Target, an N-sulphoglucosamine sulphohydrolase C-terminal domain-containing protein from Protostomia: MGYSMVSRDYRYTEWIGFDTTNFRRNWTNVYARELYNLNSDPREDSNVANSPKYKDLVIALSSRLRELVEN

Starting nanobody, numbered sequentially rather than by an antibody scheme: QVQLQESGGGLVAAGGSLRLSCAASGNIDSIQIVGWYRQAPGKERELVASIRKDGGTNYADSVKGRFTISRDNAKNTVYLAMASLKPEDTAVYYCAASLFYLPGRPQDRPHKYDYWGQGTQVTVSS

A model of the two together, with the target as the first chain:
Amino acid sequence: MGYSMVSRDYRYTEWIGFDTTNFRRNWTNVYARELYNLNSDPREDSNVANSPKYKDLVIALSSRLRELVEN
Amino acid sequence: QVQLQESGGGLVAAGGSLRLSCAASGNIDSIQIVGWYRQAPGKERELVASIRKDGGTNYADSVKGRFTISRDNAKNTVYLAMASLKPEDTAVYYCAASLFYLPGRPQDRPHKYDYWGQGTQVTVSS
């Protein structure tokens, strides 16, 4: 299951597992992340989610995405 | 930081029309979606209409065909044009903005909006 969040500067996506027993999202089972810098890469050709430069940003965006999806 | 100020509320007879304005200031280029909410006495705040930065709109079923949300980018203002008003439309109307848009998901819960105006009263007399 993929969940996305778009701001002025970024599109961030997490691909996560699903708990079929409790019918709930399993945020501990993330099998892919996508992050695109919309200013420097408007065509979204370069996924930077695993770049060391963006590590802290990914953490912050992940936290916000999970809050917005679950609330 | 984003600041929102509503205006245009007031008393209007049933069947009448009114236009609300939501003026935005501050870091307005970061806004992805603006919503109009309303709250009647004893009720929860509910989404009335929203407009995305790309121009996409959404309406509550109770106002479809009567209300129109629009945006004037030169004035940094979002409008809610209300026609065929009913006493049931009586409420405090709030403008809200979010710096995030969630593709393919409902964005009608108030907690998904980061910034809020103070509200403007609309009273529709029968």
């Amino acid at each position: 299951m993929g969940y996305s969040m778009v701001s002025r500067d970024y599109r961030y996506t997490e691909w996560i597992g699903f708990d079929t027993t409790n019918f709930r999202r399993n945020w501990t089972n993330v099998y892919a992340r996508e992050l695109y810098n919309l200013n420097s890469d408007p065509r979204e050709d370069s996924n930077v989610a695993n770049s060391p430069k963006y590590k802290d940003l990914v953490i912050a965006l992940s936290s916000r995405l999970r809050e917005l999806v679950e609330n | 930081q984003v600041q929102l100020q509503e205006s245009g509320g007031g008393l209007v007879a049933a069947g009448g029309s009114l236009r609300l304005s939501c003026a935005a200031s501050g870091n307005i280029d970061s806004i992805q979606i603006v919503g109009w909410y309303r709250q009647a006495p004893g009720k929860e705040r509910e989404l009335v209409a929203s407009i995305r930065k790309d121009g996409g709109t959404n309406y509550a079923d109770s106002v479809k065909g009567r209300f129109t949300i629009s945006r004037d980018n030169a004035k940094n203002t979002v409008y809610l044009a209300m026609a065929s008003l009913k006493p049931e439309d009586t409420a405090v109307y709030y403008c809200a903005a979010s710096l995030f848009y969630l593709p393919g998901r409902p964005q009608d819960r108030p907690h998904k909006y980061d910034y809020w105006g103070q509200g403007t009263q609309v009273t529709v007399s029968s």

The site on the target comprised a strand (Y3 to V6), the adjoining loop (S7, R8) and a helical stretch (L61 to E70). The nanobody engaged it mainly through CDR3, with CDR1 reaching the loop. All structures and binding effects described here were computed, not measured.

## Variant 1

Q32W in CDR1 was combined with Y101L and K112F in CDR3. Q32 had rested against target S7, Y101 had hydrogen-bonded backbone to backbone with target V6, and K112 had lain against target L68. The variant ranked worse than the starting design. It could not be placed reliably, and no single substitution could be blamed.

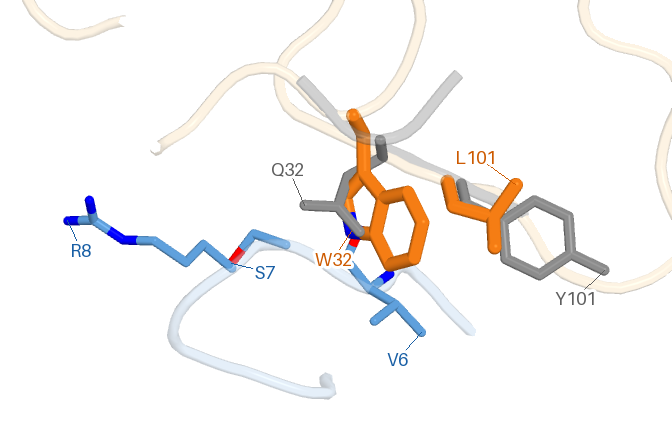
Q32W and Y101L near target V6, S7 and R8, with old side chains gray, new ones orange and target residues blue. The close-ups each come from a single predicted structure, whose polar contacts are dashed; the description keeps to bonds found in a majority of the models.

## Variant 2

D114Q neutralized the CDR3 aspartate that formed a salt bridge with target R64. Predicted binding was far weaker, and the binding mode became uncertain. Glutamine cannot balance arginine's charge, so the ion pair probably anchored the loop.

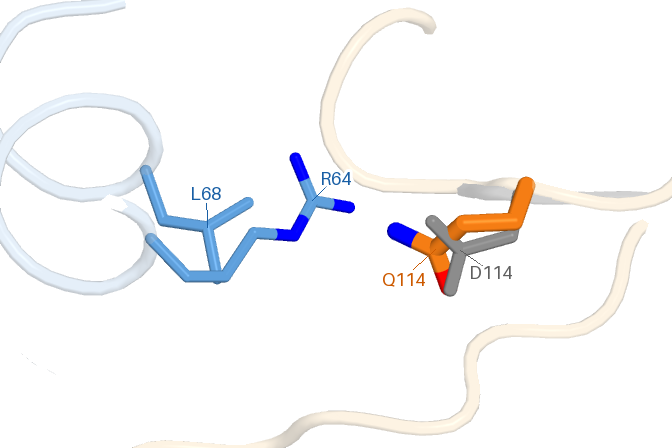
D114Q, overlaid on the parent's pose, with target R64 and L68.

## Variant 3

K112Q alone replaced the lysine lying against target L68. This variant ranked far better and became the parent. Q112 kept that contact and hydrogen-bonded to the L68 backbone, while binder L102 gained target M5. A neutral amide plausibly suited the helix end, and removed positive charge from the vicinity of target R64.

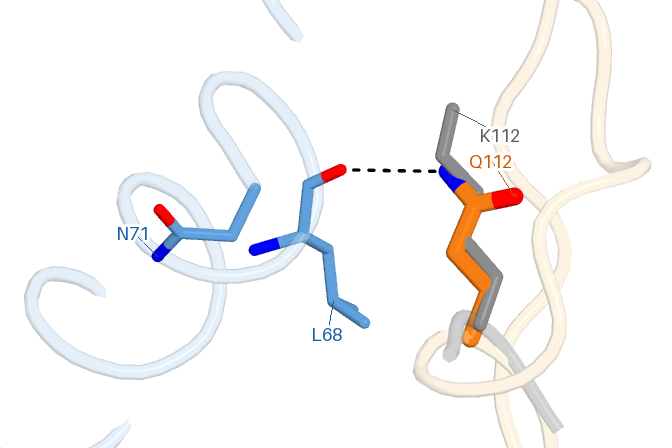
K112Q with target L68 and N71.

## Variant 4

Y101I altered the residue whose backbone paired with target V6. The result was a far worse ranking, without a dependable pose. Since isoleucine retains the same backbone groups, the parent's contacts did not explain the loss.

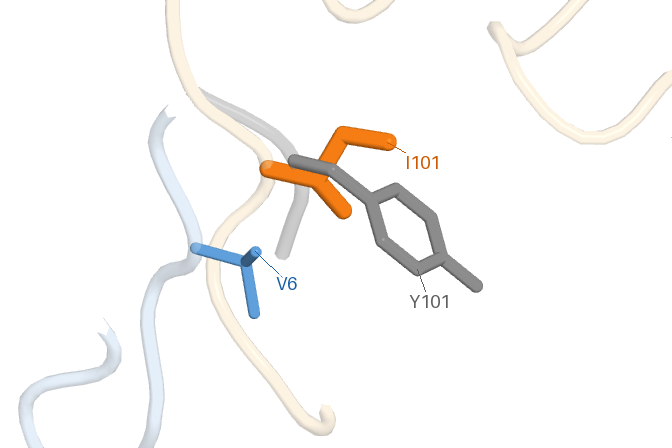
Y101I, overlaid on the parent's pose, with target V6.

## Variant 5

Y101I was paired with Q32E, at the glutamine touching target S7. Predicted binding was far weaker than the parent's. I101 kept the bond to target V6, and E32 retained S7 while hydrogen-bonding to the target R8 backbone. Binder F100, however, exchanged target R64 and L68 for L61, suggesting a shift of the loop.

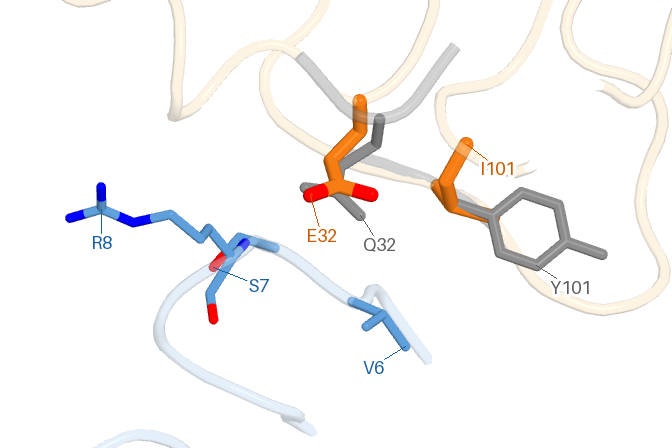
Q32E and Y101I with target V6, S7 and R8.

## Variant 6

R105Y, Q107L and Q112F were made together in CDR3. R105 had touched target Y3 and sat near the like-charged target R25, Q107 had no persistent contact, and Q112 had bonded to target L68. The combination ranked worse. Y105 met target V69 and bonded to its backbone, and L107 stayed unengaged. F112 touched L68 without the hydrogen bond, and binder F100 lost L68, which may have outweighed any relief of charge repulsion.

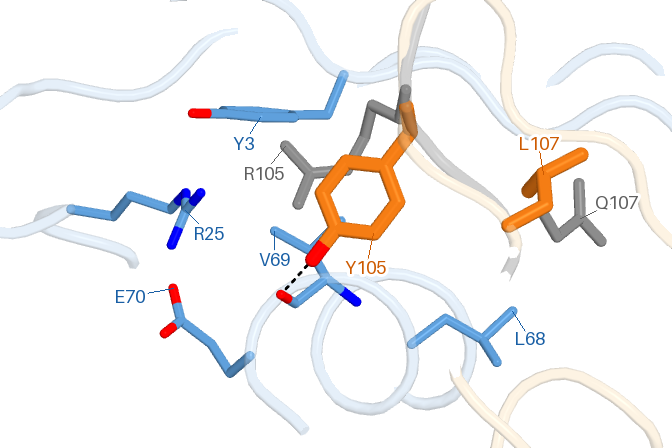
R105Y and Q107L with target Y3, R25, V69 and E70.

## Variant 7

F100L and Q112L replaced the ring spanning target M5, S7, R64 and L68 and the amide bonded to L68. Predicted binding weakened greatly, and no reliable complex emerged. Leucine offers neither a broad aromatic face nor a side-chain hydrogen bond, and either loss could have mattered.

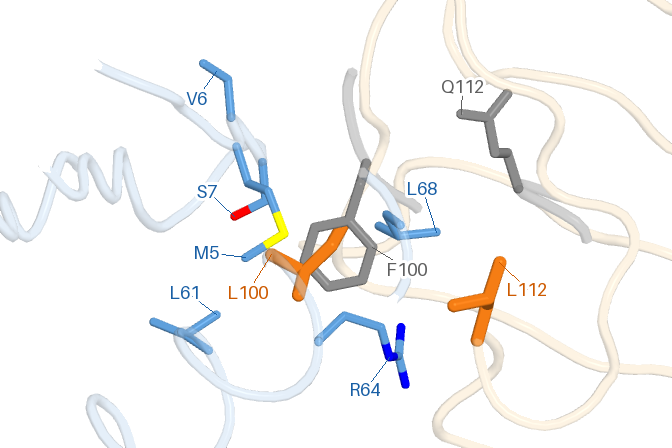
F100L and Q112L with target M5, S7, R64 and L68.

## Variant 8

P103L exchanged the CDR3 proline resting on target S4 and V6. The ranking was essentially unchanged, and the parent was kept. L103 preserved those contacts and, having the amide hydrogen that proline lacks, could pair with the S4 backbone. Binder L102 lost target M5, perhaps cancelling the gain.

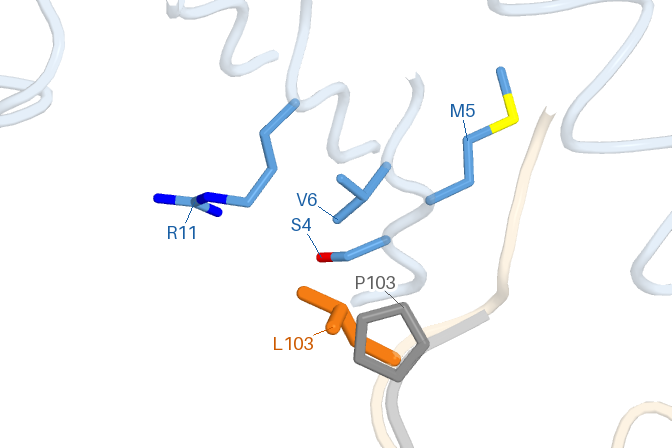
P103L with target S4, M5, V6 and R11.

## Variant 9

S98A, at a CDR3 position without lasting target contact, joined Y101I and P103L, whose original residues lay along target V6 and S4. Predicted binding was stronger, and all three were carried forward. The backbones of I101 and L103 bonded to target V6 and S4 respectively, while A98 remained unengaged. Binder F100 gained target L61, although binder S30 lost its bond to target R8 and L102 lost target M5. Neither Y101I nor P103L had helped alone, so the gain may have come from their cooperation along the strand, from S98A reshaping the loop, or both.

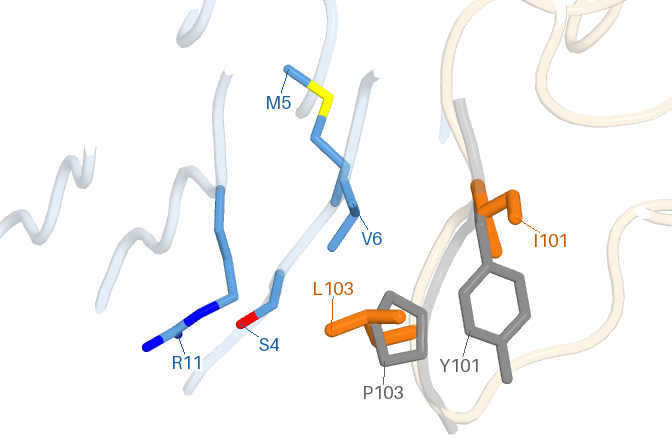
P103L and Y101I with target S4, M5, V6 and R11.

## Variant 10

D29P changed a CDR1 residue that grazed target R8, and L102I changed the leucine against target L68. The pair ranked worse. Both positions kept their contacts, but binder R109 lost a hydrogen bond to the target E70 backbone. Either a stiffer CDR1 or altered branching in CDR3 might have disturbed the fit.

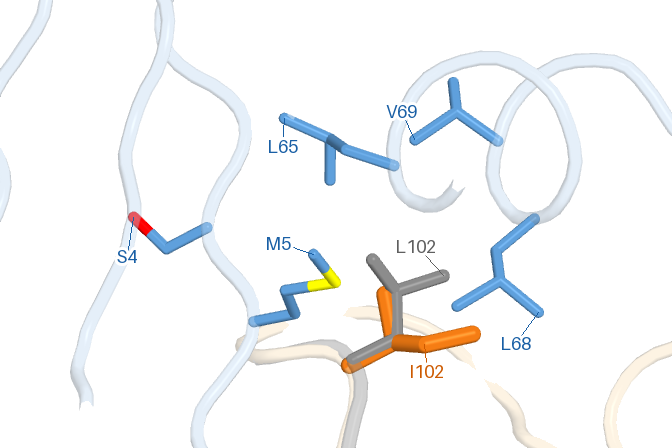
L102I with target S4, M5, L65, L68 and V69.

## Variant 11

R52F and K53P lay in CDR2, where R52 had no stable contact and K53 only brushed target R8. The variant ranked better and replaced the parent. Neither new residue engaged the target steadily, though binder I101 now nestled against target V6. The benefit was presumably indirect, through less positive charge near target R8 or a more rigid CDR2.

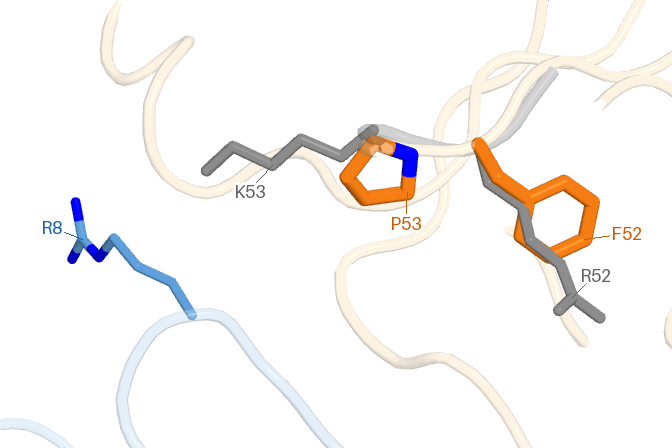
K53P and R52F with target R8.

## Variant 12

F100V, L102V and Q112D were introduced together. F100 had covered target M5, S7, L61 and R64, while L102 and Q112 had met target L68, the latter with a hydrogen bond. Far weaker binding was predicted, with no trustworthy placement. The valines probably left hydrophobic surface uncovered, and aspartate could not donate a bond to a backbone carbonyl.

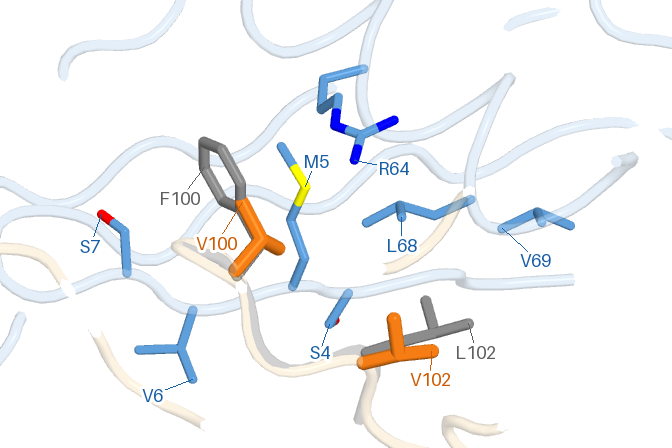
F100V and L102V, overlaid on the parent's pose, with target M5, S7, R64 and L68.

## Variant 13

F100V was next combined with L103P and H111K. F100 had bridged the target's strand and helix, L103 had paired with target S4, and H111 had hydrogen-bonded to target R64, E67 and N71. This variant ranked far worse, and its pose was unresolved. Losing the ring, the backbone donor at 103 or the histidine's bonds could each have contributed.

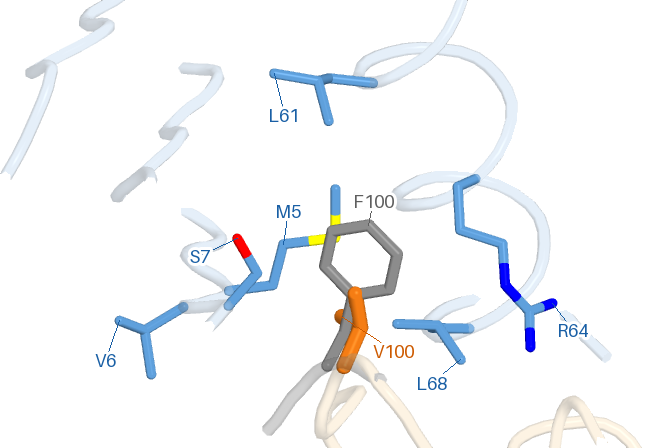
F100V, overlaid on the parent's pose, with target M5, S7, L61 and R64.

## Variant 14

F100L, L102R and D114Y altered the ring over target M5, the leucine against target L68 and the partner of target R64. Predicted binding fell sharply, leaving the pose in doubt. Loss of the salt bridge may have sufficed, as in variant 2, although arginine was also a poor chemical match for L68.

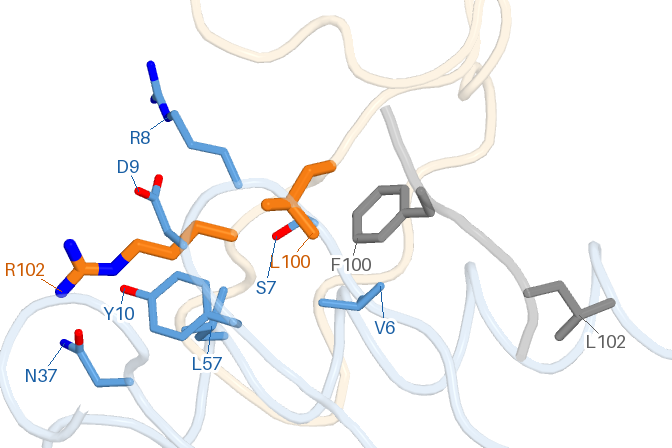
F100L and L102R, overlaid on the parent's pose, with target V6, S7, R8 and Y10.

## Variant 15

L103F enlarged the residue that touched target S4 and paired with its backbone. It ranked worse. F103 kept these contacts and added target M5 and V6, while binder R105 exchanged target Y3 for a bond to the target V69 backbone. Binder R109 and Q112, however, lost their bonds to target V69 and L68 respectively. The ring may have gained the strand by pulling CDR3 from the helix.

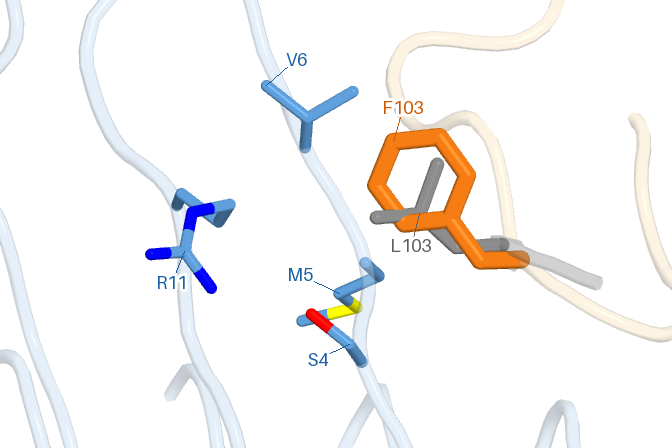
L103F with target S4, M5, V6 and R11.

## Variant 16

F100W was combined with L102V and Y113A. F100 had spanned target M5, S7, L61 and R64, L102 had touched target L68, and Y113 had skimmed target R64. Predicted binding was weaker. W100 added target V6, Y10 and L68 but left R64, while V102 and A113 kept their predecessors' contacts. Binder I101 lost its packing against target V6, and R105 moved from target Y3 and R25 to bond with the L68 backbone. The larger ring may have displaced its neighbors, though its effect was not isolated.

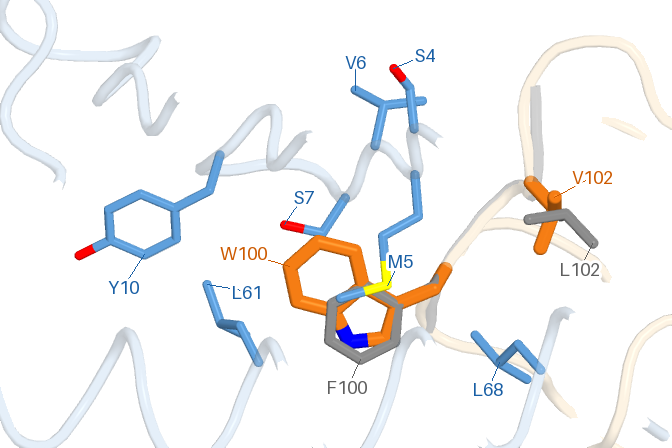
F100W and L102V with target M5, V6, S7, Y10, L61 and L68.

## What the predictions favored

The best design was variant 11, carrying R52F, K53P, S98A, Y101I, P103L and K112Q. It ranked far better than the start and had a confidently predicted interface.

Final sequence: QVQLQESGGGLVAAGGSLRLSCAASGNIDSIQIVGWYRQAPGKERELVASIFPDGGTNYADSVKGRFTISRDNAKNTVYLAMASLKPEDTAVYYCAAALFILLGRPQDRPHQYDYWGQGTQVTVSS

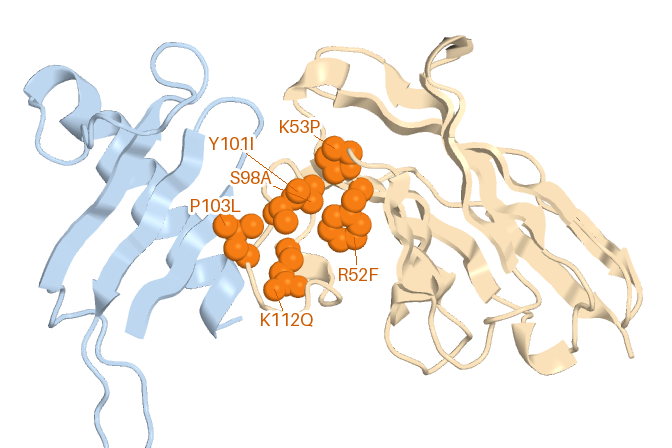
The final complex, with the target pale blue, the binder pale orange and substituted side chains as orange spheres.

The predictions favored a CDR3 that held the target's strand and helix together. On the helix, the clearest preferences were an acidic residue at binder 114 for target R64 and a neutral amide at 112 for the target L68 backbone. Binder R109 and H111 added hydrogen bonds around the helix end, and L102 covered L68. On the strand, binder 101 and 103 paired with the backbones of target V6 and S4, with isoleucine and leucine favored only together and alongside A98. Phenylalanine at 100 joined the two surfaces, and a less basic CDR2 appeared helpful.

The predictions argued against neutralizing D114 or enlarging L103 to phenylalanine. Replacing F100, L102 or Q112 also always lowered the ranking, although only combinations were tested. Added contacts were no advantage when the hold on the helix loosened.